# An antibody Fv against a DUF5689 domain-containing protein

A glutamate on a loop of the target, a DUF5689 domain-containing protein from Cesiribacter andamanensis, stands out at this site: the starting antibody meets it with a salt bridge, backbone hydrogen bonds and an aromatic ring.

Target sequence: MRLLYILLLFVGLACEENAMELPPLQATGQLQPLEASYFMYGTHVLNGENGELLYALQSTSLNLDTYIGKSVRISGTRISGYPVEGGPVYLEVTQVEMLNR

Starting Fv: VH: QVQLKQSGPGLVQPSQSLSITCTVSGFSLDYYGVHWVRQSPGKGLEWLGVIYRAGQIDYNTPFTSRLSINKDNSKSQVFFKMNSLQSNDTAIYYCARFRFTKLRTEAYWGQGTLVTVSA VL: DILLTQSPVILSVSPGERVSFSCRASQSIDGNLHWYQQRTNGSPRLLIKYANQLMDGIPSRFSGSGSGTDFTLSINSVESEDIADYYCQQVLGFPFTFGAGTKLELK

That glutamate is Glu35. Antibody residues are marked HC (heavy chain) or LC (light chain), numbered sequentially along each chain, and unmarked residues belong to the target. All structures and binding outcomes here are computed, and none has been measured. Each variant is made from and compared with the current lead, initially the starting Fv.

## CDR-H3 along the target loop

What does HC T101N do? It is predicted to impair binding. HC Thr101 rests against Leu34 and Met40 and hydrogen-bonds to the Gly42 backbone. Asparagine keeps that bond but shifts its packing to Gly42 and Thr43. Elsewhere, HC Arg99 gains a salt bridge to Asp65, and HC Arg53 loses its hydrogen bond to Asn47. The longer, more polar amide may suit this nonpolar patch poorly.

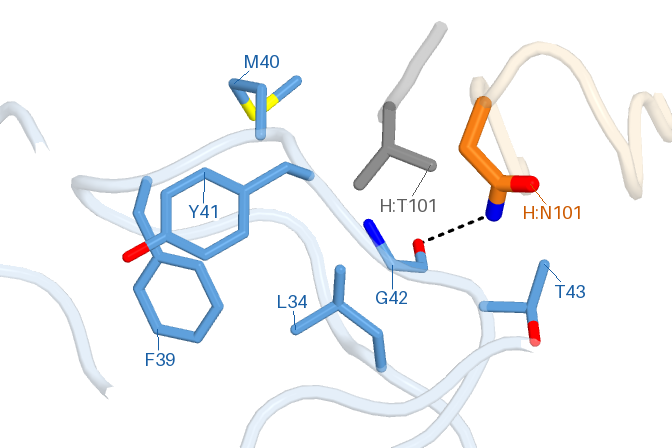
HC T101N, with the old side chain gray, the new one orange, and target residues including Leu34, Met40 and Gly42 blue. The close-ups each come from a single predicted structure, whose polar contacts are dashed; the text follows the consensus of the predictions, so the two can differ.

How does HC T101I fare? It comes out far behind in the prediction. The complex cannot be modelled reliably, so the new contacts are unknown. Isoleucine is branched like threonine, but it is bulkier and has no hydroxyl to offer Gly42, and either difference could matter.

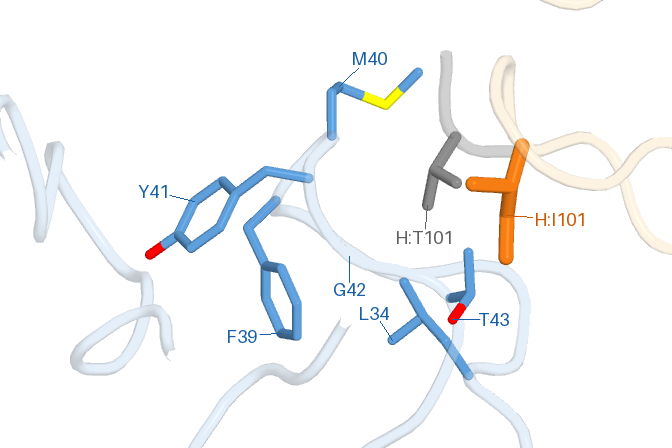
HC T101I beside target Leu34, Met40, Gly42 and Thr43.

What about HC T101Y? The modelled interaction gets much weaker, again without a dependable structure. Tyrosine has a hydroxyl, but carries it beyond a large ring that probably cannot fit where threonine sits.

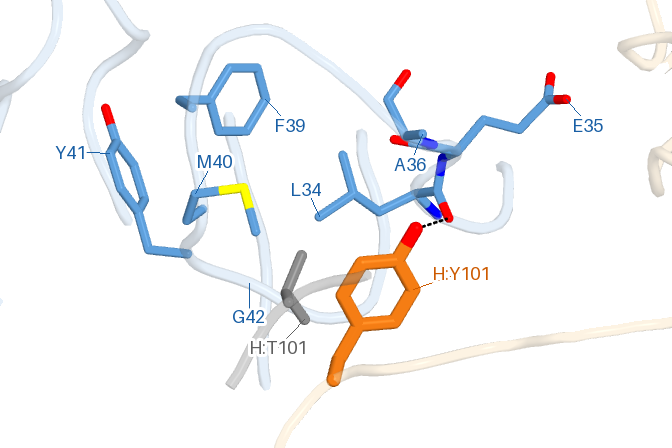
HC T101Y among target Leu34, Glu35, Met40 and Gly42.

Does HC F98W change the picture? This variant is predicted to bind more weakly, so the starting Fv remains the current lead. Both rings only graze Ala36, while HC Phe100 gains packing against that residue. These contacts do not explain the decline.

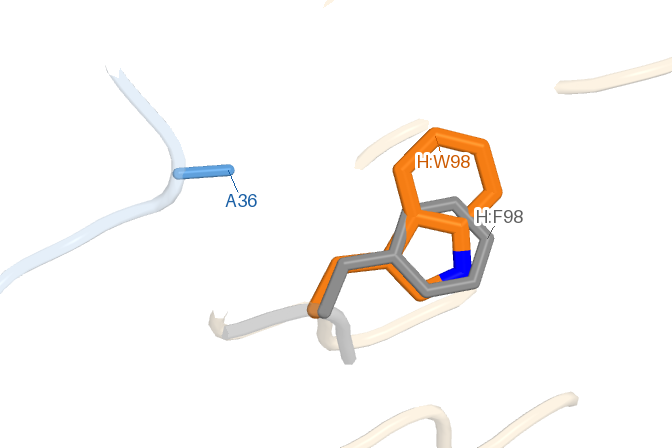
HC F98W near target Ala36.

## CDR-L1 and Met40

What follows from LC N32V? It is predicted to improve binding and becomes the current lead. LC Asn32 hardly reaches Met40, whereas valine packs against it, and HC Arg99 also gains a hydrogen bond to the Leu34 backbone. A nonpolar side chain is plausibly a better neighbour for methionine than an amide is.

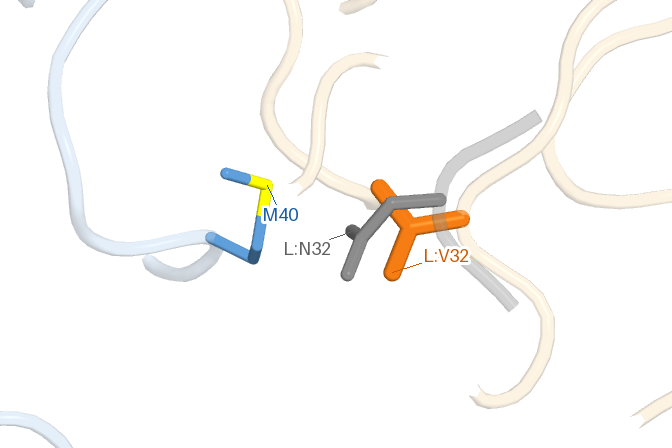
LC N32V next to target Met40.

## CDR-H1 around Pro33

Where does HC Y31G land? It falls far behind in the prediction. In the current lead, HC Tyr31 lies against Gln32, Pro33, Ile68 and Gly69, while the glycine variant yields no trustworthy placement. Removing the ring probably sacrifices that packing and may loosen the antibody loop.

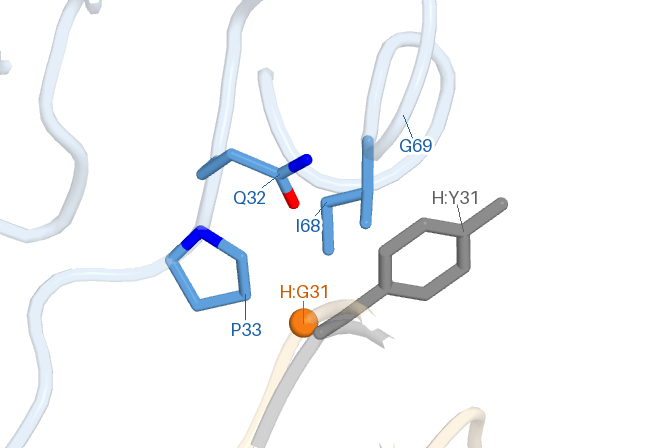
HC Y31G with target Gln32, Pro33, Ile68 and Gly69.

How does HC Y31H compare? The modelled interaction gets stronger, and the mutation joins LC N32V in the current lead. Histidine gives up Gly69, retains packing with Gln32, Pro33 and Ile68, and adds a hydrogen bond to Gln32. Its smaller ring seems to preserve enough flat surface while supplying a polar partner for the glutamine.

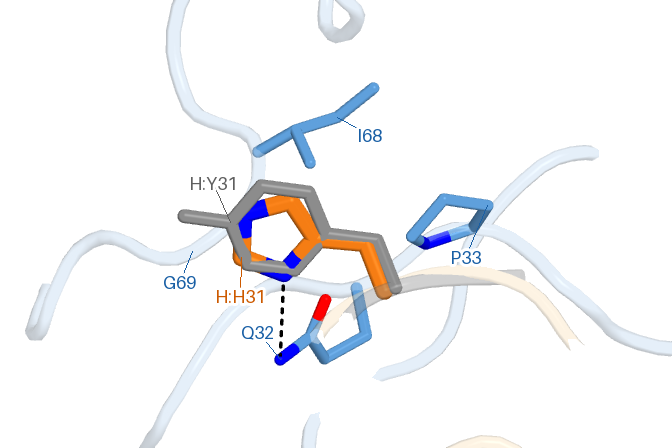
HC Y31H facing target Gln32, Pro33, Ile68 and Gly69.

## CDR-H3 around Thr43 and Asp65

What happens with HC R99Y? Predicted binding drops sharply. HC Arg99 hydrogen-bonds to the backbones of Leu34 and Thr43, and tyrosine keeps those bonds while adding packing with Pro33 and Leu34. However, packing disappears between HC His31 and Gln32, HC Thr101 and Tyr41, and HC Arg104 and Thr43. The rigid ring may fit only at its neighbours' expense.

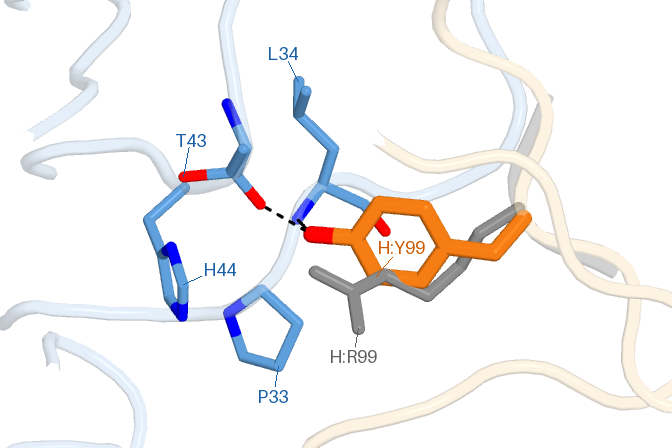
HC R99Y beside target Pro33, Leu34, Thr43 and His44.

And HC R99L? It comes out behind the current lead in the prediction. Leucine touches Leu34 and Glu35, but its side chain cannot make arginine's hydrogen bonds, and LC Phe96 loses its packing with Ala36. Both replacements suggest that arginine's flexible reach lets it bond to the target backbone without disturbing other contacts.

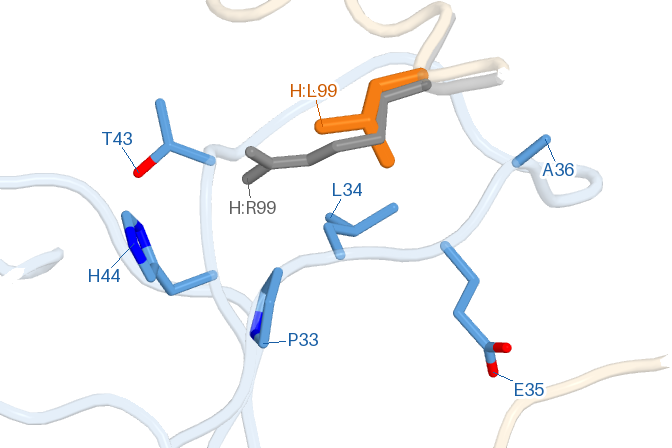
HC R99L near target Leu34, Glu35, Ala36 and Thr43.

What is the effect of HC R104F? It is predicted to impair binding severely. HC Arg104 lies against Thr43 and forms a salt bridge with Asp65. Phenylalanine merely brushes Asp65, and HC Thr101 loses packing with Met40 and Tyr41. An uncharged ring is probably a poor partner for the carboxylate.

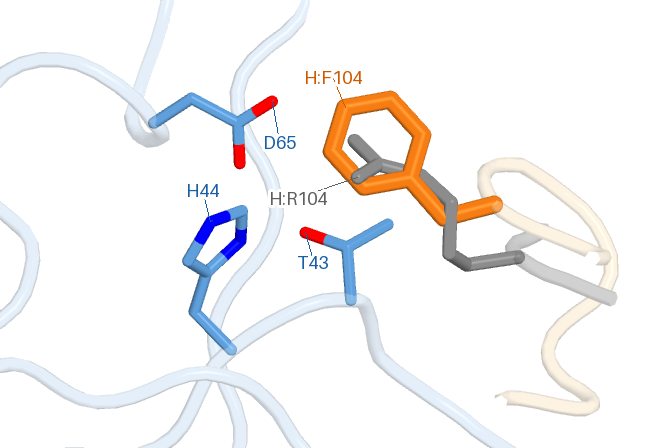
HC R104F with target Thr43, His44 and Asp65.

How does HC R104H turn out? The modelled interaction again becomes far weaker. Histidine preserves the Thr43 contact but not the salt bridge. Since it is shorter than arginine and mostly neutral, both variants point to a need for positive charge that reaches Asp65.

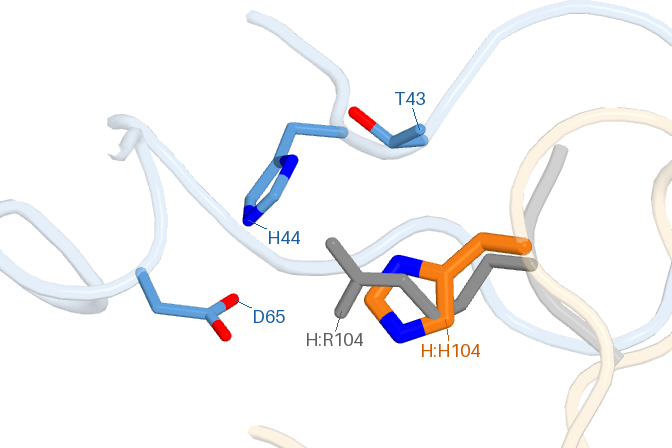
HC R104H opposite target Thr43, His44 and Asp65.

## The heavy chain from Gln32 to Thr43

What does HC T101D bring? It causes a large loss in predicted binding. In the current lead, HC Thr101 packs with Leu34, Met40 and Tyr41 and bonds to the Gly42 backbone; aspartate only rests against Gly42 and Thr43. The hydrogen bond from HC His31 to Gln32 also goes, as do the backbone bond between HC Lys102 and Met40 and the packing of HC Arg104 with Thr43. HC His31 gains Gly69 and HC Arg99 gains a salt bridge to Asp65, apparently without compensating. A carboxylate is likely unwelcome among nonpolar groups and backbone carbonyls.

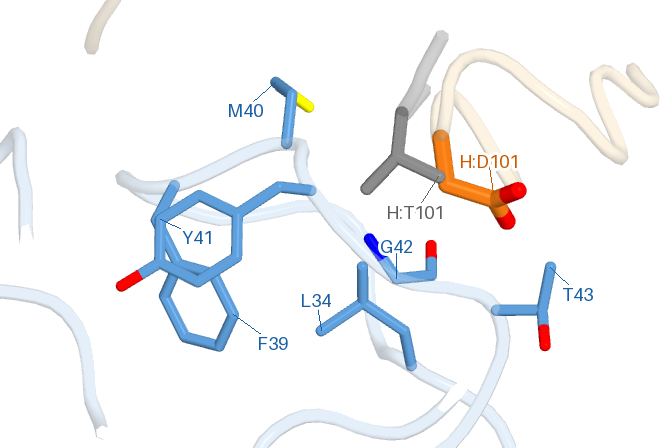
HC T101D among target Leu34, Met40, Tyr41, Gly42 and Thr43.

Where does HC R53M stand? It trails far behind in the prediction, with no reliable bound arrangement. HC Arg53, in CDR-H2, packs with Gln32 and Glu35, forms a salt bridge to Glu35, and hydrogen-bonds to Asn47 and the Pro33 backbone. Its own backbone also bonds to Glu35. Methionine offers length without charge or side-chain donors, so much of this network presumably fails.

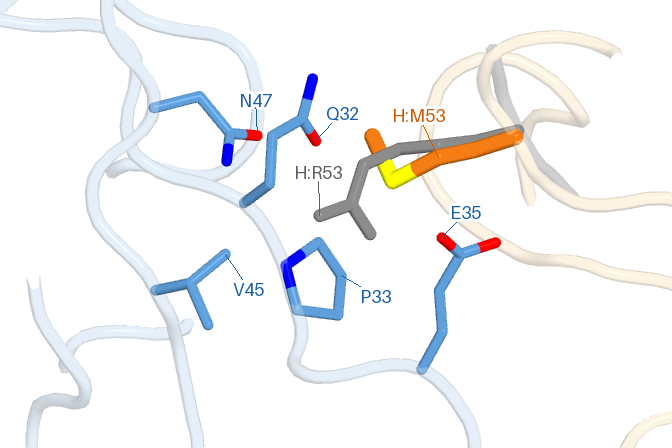
HC R53M laid onto the earlier design's pose, with target Gln32, Pro33, Glu35 and Asn47.

What comes of HC T101S? It comes out ahead in the prediction and is carried into the current lead. Serine keeps the Gly42 hydrogen bond and Met40 packing while letting go of Leu34 and Tyr41. Reduced contact does not itself explain the gain, but shedding the methyl group may let the hydroxyl settle more comfortably.

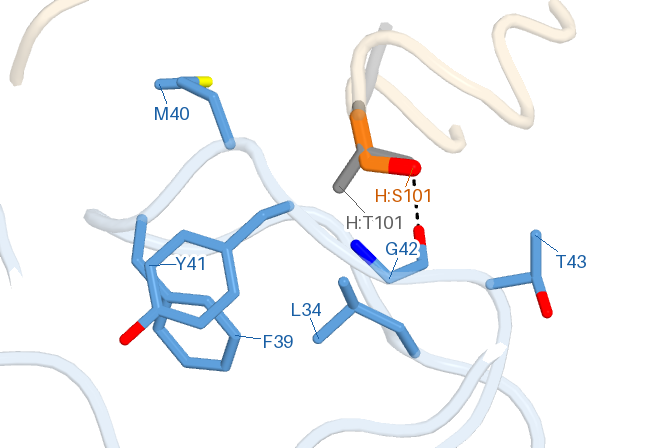
HC T101S beside target Leu34, Met40, Tyr41 and Gly42.

How does HC Y52S perform? Predicted binding is about the same, and the current lead keeps its tyrosine. That CDR-H2 ring lies against Glu35, which serine scarcely reaches, and LC Phe94 loses packing with Ser37 in the variant. These contacts appear to contribute little on balance.

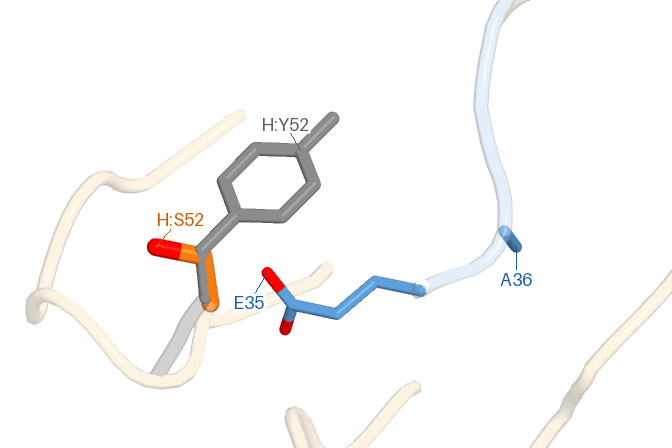
HC Y52S near target Glu35 and Ala36.

## The whole interface

The best design overall is HC Y31H + HC T101S + LC N32V. It is predicted to bind far better than the starting Fv, and its interface is modelled with confidence.

Final Fv: VH: QVQLKQSGPGLVQPSQSLSITCTVSGFSLDHYGVHWVRQSPGKGLEWLGVIYRAGQIDYNTPFTSRLSINKDNSKSQVFFKMNSLQSNDTAIYYCARFRFSKLRTEAYWGQGTLVTVSA VL: DILLTQSPVILSVSPGERVSFSCRASQSIDGVLHWYQQRTNGSPRLLIKYANQLMDGIPSRFSGSGSGTDFTLSINSVESEDIADYYCQQVLGFPFTFGAGTKLELK

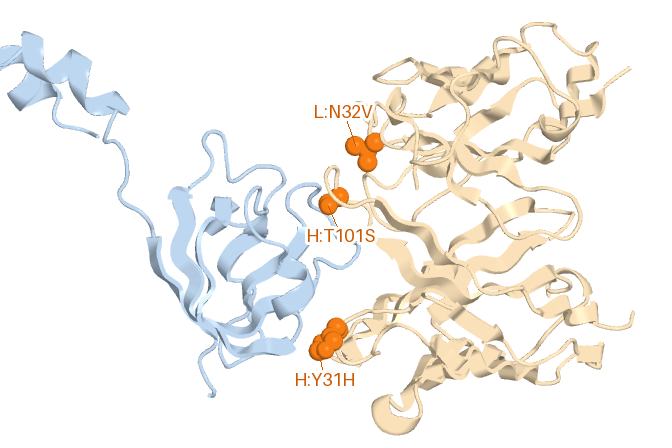
The final complex, with the target pale blue, the antibody pale orange, and side chains that differ from the start as orange spheres.

The predictions favor an interface carried by heavy-chain arginines: HC Arg53 at Glu35, HC Arg99 at the Thr43 backbone, and HC Arg104 at Asp65. Around them, they favor a small hydroxyl side chain at HC 101 to meet Gly42, preferably serine; a ring at HC 31 against Pro33 and Ile68, preferably histidine, which also bonds to Gln32; and a compact nonpolar residue such as valine at LC 32 against Met40. HC 52 appears more tolerant, accepting tyrosine or serine.

The predictions argue against trading those arginines for neutral side chains, placing larger or acidic residues at HC 101, reducing HC 31 to glycine, or enlarging HC Phe98 to tryptophan.